Client: How does a small binder grip a surface where exposed hydrophobic side chains lie among charges and loop backbone? My target is a TNF family profile domain-containing protein from Stomoxys calcitrans.

Target sequence: MAAKKHWSYELIDMTFYTSNTDILEVEYEVKRISRGRYGFSGFLDFKTDLDDSVLVDVSLKRSQRREGPYRDTSMKAPNVTLSTAMNVYYKLMIMDTVAECCENAPVFKKRFETPLTKRRVIINECEMSQDGMPLIMPDGFYLLRTSFFGDNFHAYLDTLILITNE

Starting minibinder: MDEAELKAKVKKLFEDLADHLAELKSDYERKLSKSSDKGTKRRHRKIYENQVAWVIAMFIQRLIKIL

Computed backbone of the complex, before any changes:
């Protein structure tokens, strides 16, 4: 019998920022489908090709309280190239889900090669999968920040979730 | 699940693991080549070790799920 995750999550907040909507624009809506199930809809518009001049930073912080203080966990991907972000983190955690529920999402069999070409990704009620997440996560509020740093823009997505164990 | 399907899934998991580890190593080497002092190099190594541990943990989870 395969090990089963005993935690559930609740999506508390999600915030997107871009310094330049002529490079990257996002609109989204999140709806709770049922307890522990959330659907994401909207679009992600890449208005220019992106390559490895773009660096990606991923950090996960945890707090016992929603207001903080938030402290670093060991889950970090500081300033990786776009290729590394796509070939490790995106492929491992995200690609299978967006392949099912998005139009024009980047999907690749073996290896992502730059550039991530200009495209408008349509998001049709995608659900976040627990399959790319650890079996054990202590109770608490988790702030996941994914940041993008390019020559003429920076952007970030903050995701705040509450983990509870049964 | 038949034996052929299981072998294909296991093969894919090992291939993906190898690809993920190679990518992390490449990124680590790039950061080392840009670093000038021992403190920065130690920080990069620690982060790389944590990234590798996480990728291996996810691989083990996926393998258990199909076995």
């Amino acid at each position: 019998m395969a090990a089963k995750k005993h935690w559930s999550y609740e999506l508390i907040d999600m915030t997107f920022y871009t310094s330049n909507t002529d490079i990257l624009e996002v609109e989204y809506e999140v709806k709770r489908i049922s307890r522990g199930r959330y659907g994401f809809s909207g679009f992600l518009d890449f208005k220019t090709d992106l390559d490895d001049s773009v660096l990606v930073d991923v950090s996960l912080k945890r707090s016992q309280r929603r207001e903080g203080p938030y402290r670093d966990t060991s889950m970090k991907a500081p300033n990786v190239t776009l290729s590394t972000a796509m070939n490790v983190y995106y492929k491992l955690m995200i690609m299978d889900t967006v392949a099912e529920c998005c139009e024009n999402a980047p999907v690749f069999k073996k290896r992502f090669e730059t550039p991530l070409t200009k495209r408008r990704v349509i998001i049709n009620e995608c659900e976040m999968s627990q399959d790319g997440m650890p079996l054990i996560m202590p109770d608490g509020f988790y702030l996941l920040r994914t940041s993008f740093f390019g020559d003429n823009f920076h952007a970030y997505l903050d995701t705040l979730i509450l983990i509870t164990n049964e | 699940m038949d034996e052929a399907e299981l072998k294909a899934k296991v093969k894919k998991l090992f291939e993906d693991l190898a690809d993920h580890l190679a990518e992390l190593k490449s990124d680590y080497e790039r950061k080392l080549s840009k670093s000038s002092d021992k403190g920065t190099k130690r920080r990069h190594r620690k982060i790389y070790e944590n990234q590798v541990a996480w990728v291996i943990a996810m691989f083990i989870q996926r393998l258990i799920k199909i076995l």

Consultant: It has to cover the greasy patches while giving nearby polar groups suitable partners, here using two helices. Every structure and binding change we discuss is a computational prediction, not an observation.

Client: What happens with D16R in the binder's first helix and R62H in its second?

Consultant: Predicted binding is much weaker, with no reliable pose. In the parent, D16 forms a salt bridge with target K91, and R62 lies against target L92 and hydrogen bonds to its backbone. Charge reversal or lost reach could each be responsible.

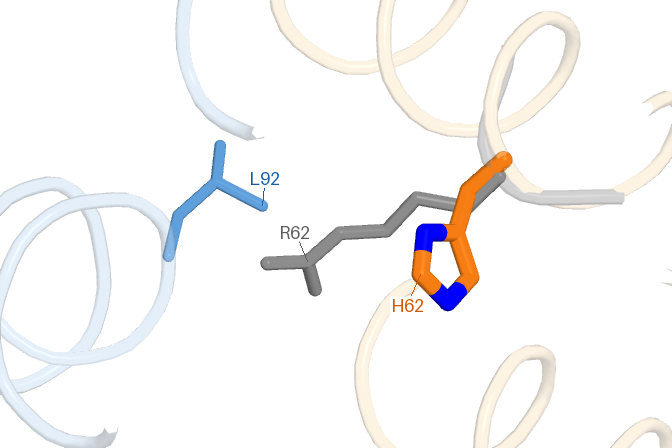
R62H near target L92, overlaid on the earlier pose, with the old side chain gray, the new one orange and the target blue. Only one of the repeated predictions is pictured each time, with dashes for its possible hydrogen bonds; the text follows the consensus of the predictions, so the two can differ.

Client: And E23K alone, in the first helix?

Consultant: The modelled interface deteriorates sharply and has no dependable arrangement. E23 rests against target T84, N87 and V88 and pairs with R111. Lysine probably turns that attraction into repulsion.

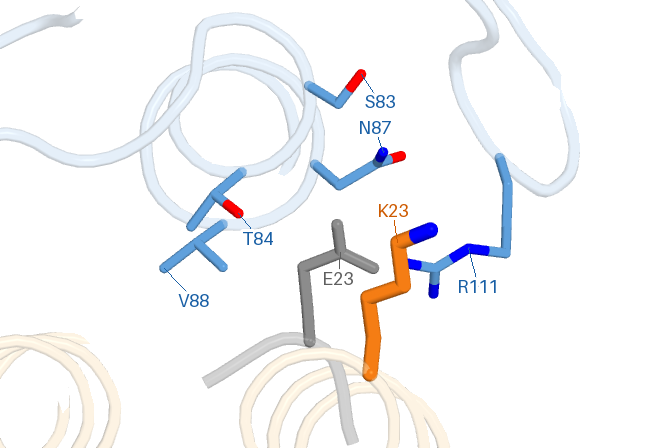
E23K beside target T84, N87, V88 and R111.

Client: How do L24D, D27E and I47R fare together?

Consultant: They are expected to hurt badly, leaving the binder's placement uncertain. L24 covers target V88, D27 meets V80 and T84, and I47 covers P78. Charging two hydrophobic contacts is a plausible cause, though no mutation is isolated.

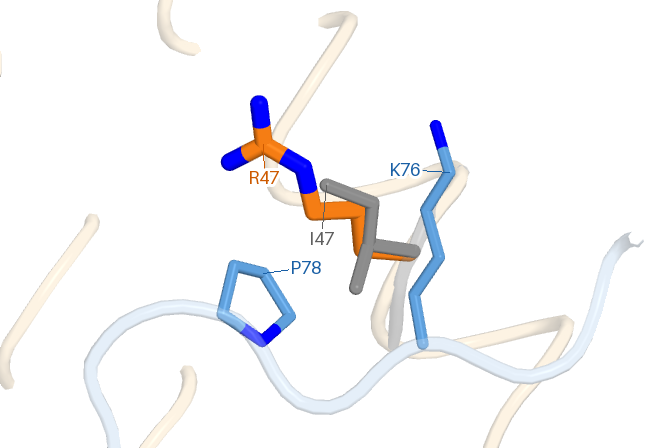
I47R near target K76 and P78, overlaid on the earlier pose.

Client: What about K31M with V55M, one on each helix?

Consultant: Predicted binding is far weaker, without a trustworthy pose. Methionine cannot replace K31's hydrogen bond to the backbone of target P78. V55 only grazes target V88, and a longer side chain might crowd that spot.

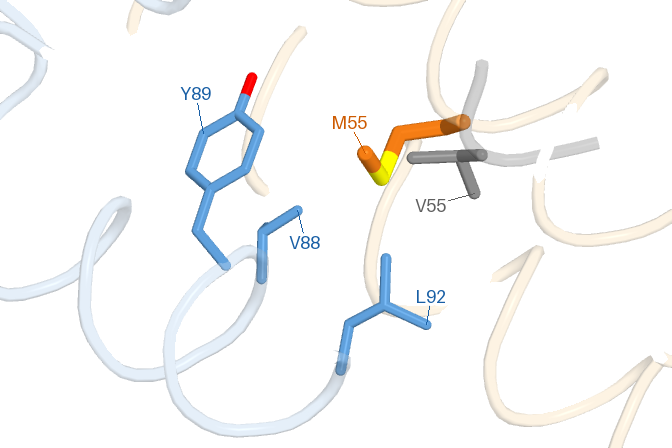
V55M near target V88, Y89 and L92.

Client: Does E15Q, in the first helix, change anything?

Consultant: The modelled interface is about the same. Neither side chain keeps a steady contact with the target, so this charge seems dispensable.

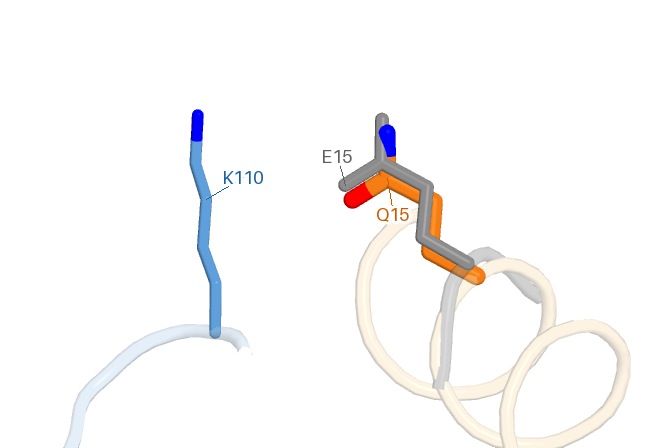
E15Q with target K110.

Client: Suppose V55M comes with Q61V?

Consultant: That pair is expected to hurt greatly, and no convincing pose emerges. Q61 hydrogen bonds to the backbone of target M133 and L135, which a valine side chain cannot do. V55M is suspect too, but never appears alone.

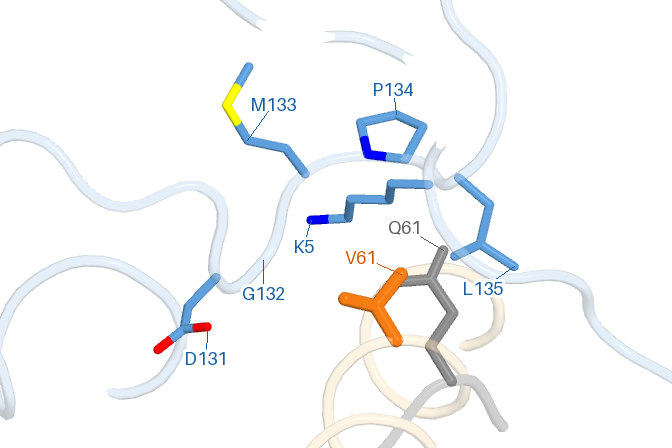
Q61V beside target M133, P134 and L135.

Client: What does E23R do?

Consultant: Predicted binding is much weaker, with the pose unresolved. Like lysine, arginine replaces the acidic partner of target R111 with a positive charge, strengthening the inference that this position needs an acid.

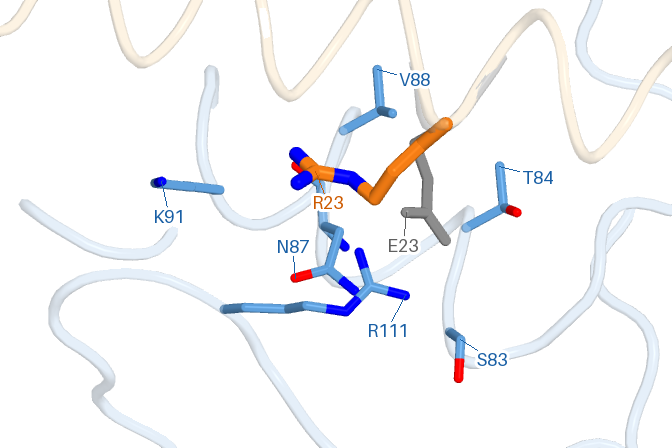
E23R near target N87, V88 and R111, overlaid on the earlier pose.

Client: And N50F with R62A, both in the second helix?

Consultant: The modelled interface deteriorates severely, with no settled placement. N50 only brushes target S74, so phenylalanine adds bulk at a polar edge, while alanine gives up R62's hold on target L92. Either could matter.

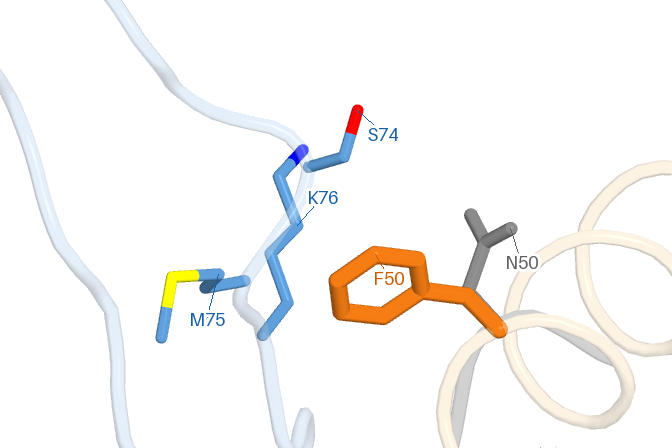
N50F beside target S74, M75 and K76.

Client: What about N50E by itself?

Consultant: Predicted binding is stronger, and this variant becomes the parent. Glutamate still brushes target S74 and now reaches toward K76. The contacts are light, but attraction to that lysine is a reasonable explanation.

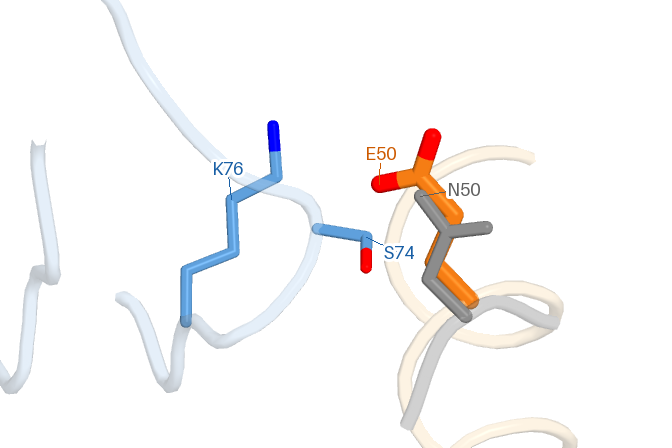
N50E with target S74 and K76.

Client: From there, how do H20E and E50Q fare?

Consultant: The modelled interface deteriorates greatly. In the first helix, H20 hydrogen bonds to the backbone of target N87 and touches V88 and L92; glutamate retains only V88. Q50 keeps its light contacts but lacks a charge to attract target K76. Both losses may contribute.

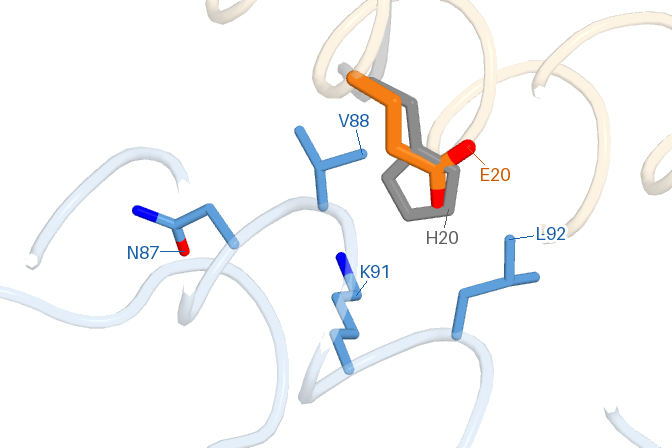
H20E near target N87, V88, K91 and L92.

Client: What of H20L, D27E and K31R, all in the first helix?

Consultant: Predicted binding is far weaker. L20 still covers target V88 and L92 but loses the N87 hydrogen bond. E27 adds hydrogen bonds to target T81 and T84, and R31 bonds to the backbone of N79 as well as P78. Those gains leave so large a decline poorly explained.

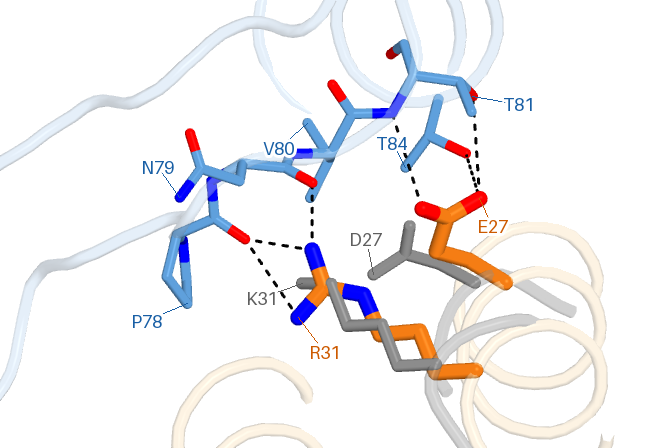
D27E and K31R along target P78, N79, V80, T81 and T84.

Client: And K31Y with E50S?

Consultant: They are expected to hurt substantially, and the pose becomes unreliable. Tyrosine may be unable to reproduce K31's bond to the target P78 backbone, while serine removes the charge near target K76.

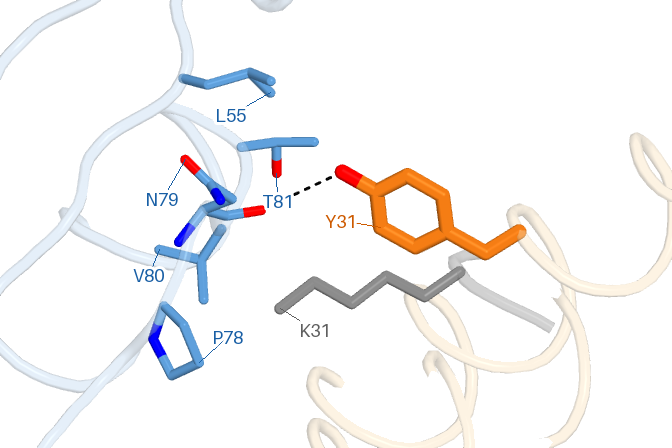
K31Y near target P78, N79 and V80.

Client: How about K12M, E23D and I47L?

Consultant: The modelled interface deteriorates. M12 removes a like charge near target K91, and L47 still covers P78. The shorter D23 keeps the salt bridge to target R111 but loses T84, N87 and V88. Binder L24, W54 and Q61 also lose contacts. Reach at position 23 may matter, though it is not isolated.

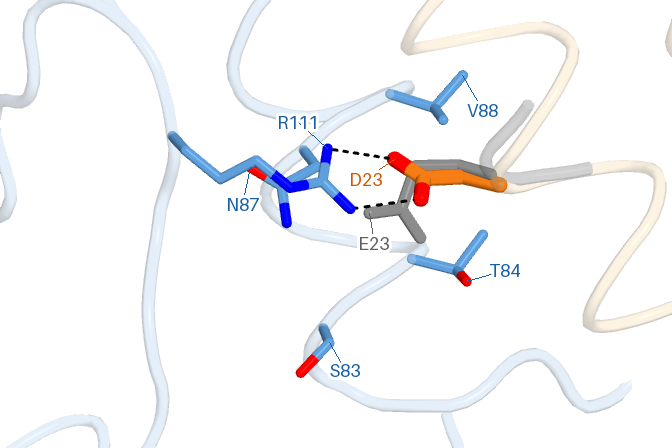
E23D beside target T84, N87, V88 and R111.

Client: What happens when H20Y accompanies D27E?

Consultant: Predicted binding is much stronger, and both mutations enter the parent. Y20 gives up the backbone hydrogen bond but spreads across target N87, V88, K91 and L92, a surface that plausibly suits a broad ring. E27 keeps target V80 and hydrogen bonds to T84, while E23 loses its own bond to that threonine. Binder R62 gains a bond to the target D131 backbone. D27E also appears in losing variants, and neither mutation can take sole credit.

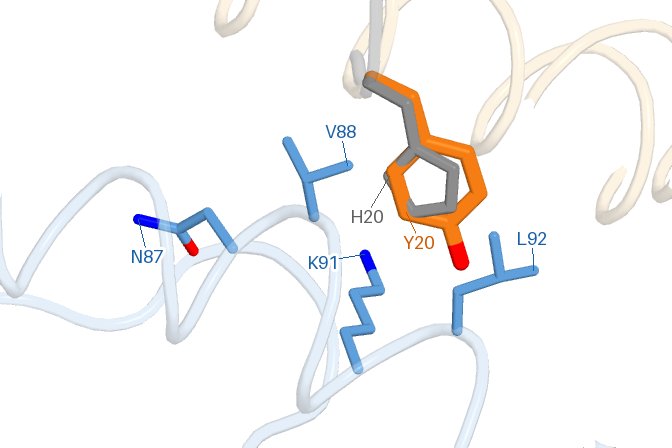
H20Y against target N87, V88, K91 and L92.

Client: And K65R, late in the second helix?

Consultant: Predicted binding is essentially unchanged, so the parent stays. Arginine preserves the salt bridge to target D131. It also approaches the like charge of target K5, perhaps offsetting a new contact between binder I64 and target A2.

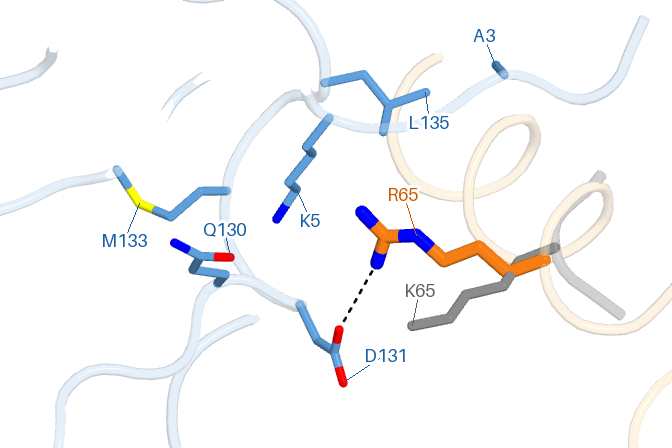
K65R near target K5, D131 and L135.

Client: What about D16N with S35T, in the connecting loop?

Consultant: The modelled interface holds about level. N16 trades the salt bridge with target K91 for a glancing touch, and position 35 has no steady contact either way. That bridge appears dispensable here.

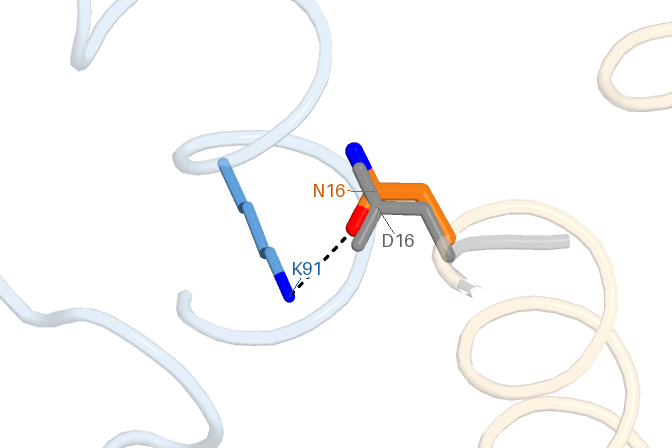
D16N with target K91.

Client: How do W54F, I56V and Q61D fare in the second helix?

Consultant: The modelled interface improves, and all three are carried forward. F54 keeps target M75 and M93 but releases P134, which binder M58 now contacts. D61 retains its contact and backbone bond with target L135 but loses the bond to M133. Position 56 stays clear of the target. The smaller ring may let neighbors settle better, but the contacts do not establish why.

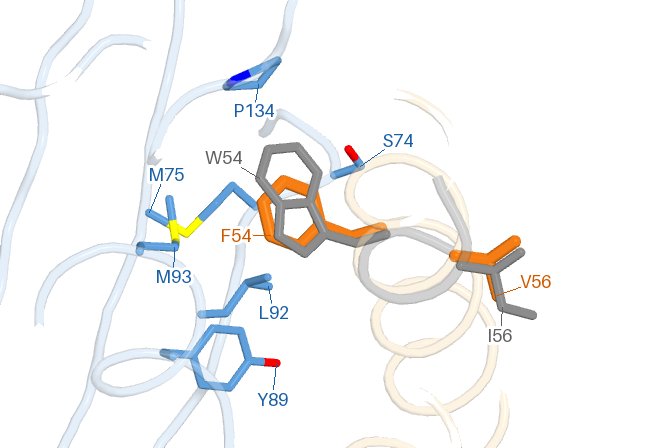
W54F and I56V, with target M75, L92, M93 and P134.

Client: And R62M with I66M, near that helix's end?

Consultant: Predicted binding stays about the same, and the parent stands. M62 still lies against target L92 without arginine's backbone bonds, suggesting that a long side chain can suffice. Position 66 loses a faint touch on target M1, and binder K65 swaps its D131 salt bridge for a bond to the target M133 backbone.

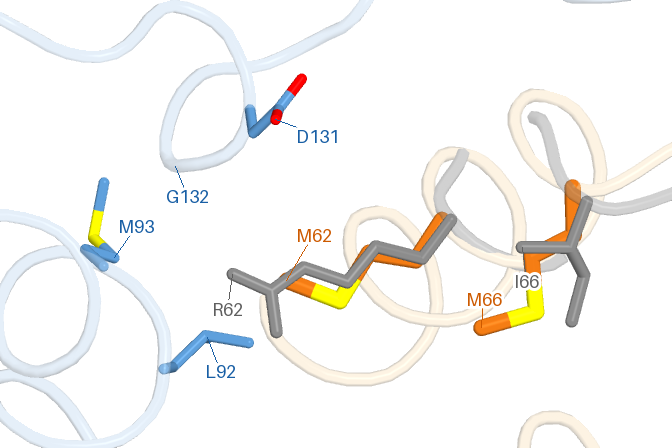
R62M and I66M, with target L92, M93 and D131.

Client: What does L21I with L67N do?

Consultant: It is expected to make little difference. Position 21, in the first helix, has no steady target contact before or after, and the terminal residue merely stops brushing target M1.

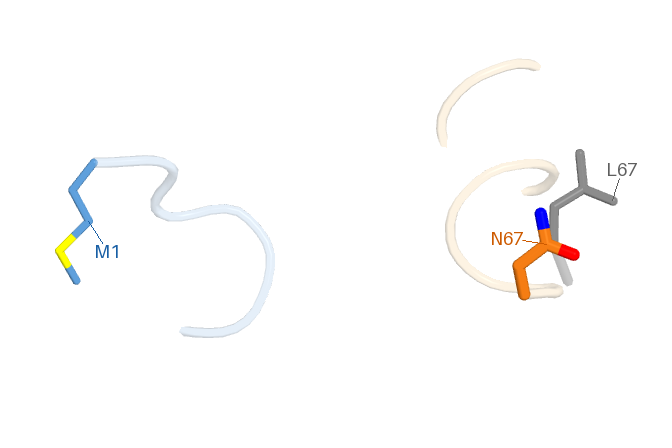
L67N with target M1.

Client: Which design is best overall?

Consultant: The one carrying H20Y, D27E, N50E, W54F, I56V and Q61D. Its predicted binding is much stronger than the start's, with a confidently modelled interface.

Final sequence: MDEAELKAKVKKLFEDLADYLAELKSEYERKLSKSSDKGTKRRHRKIYEEQVAFVVAMFIDRLIKIL

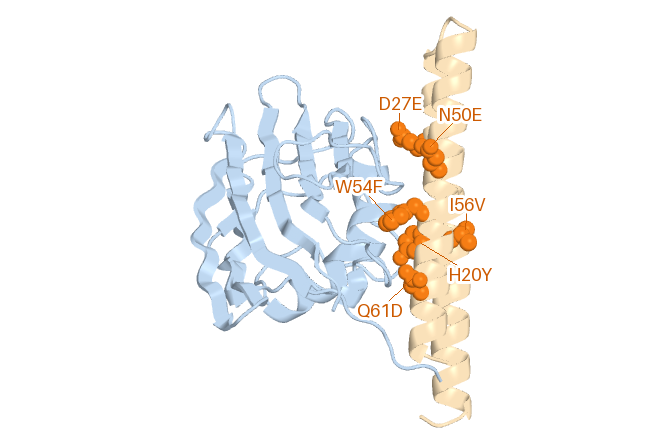
The final complex, with the target pale blue, the binder pale orange and side chains differing from the start as orange spheres.

Client: So what does this target want from a binder?

Consultant: The predictions favor a hydrophobic center: binder Y20 and L24 over target V88, F54 against M75 and M93, M58 against L92, M133 and P134, and I47 on P78. Position 62 appears to need a long side chain against target L92.

Around that center, they favor glutamates: binder E23 for target R111, E27 for T84, and E50 for K76, now a full salt bridge. The best design also keeps polar side chains at 30, 31, 51 and 61 bonded to target loop backbone, and a base at 65 facing target D131.

The clearest thing to avoid is a positive charge at 23. With less certainty, because these mutations come in groups, the predictions also argue against shortening 23, charging 24 or 47, replacing K31, removing the acid at 50, enlarging 55, or using leucine or glutamate at 20.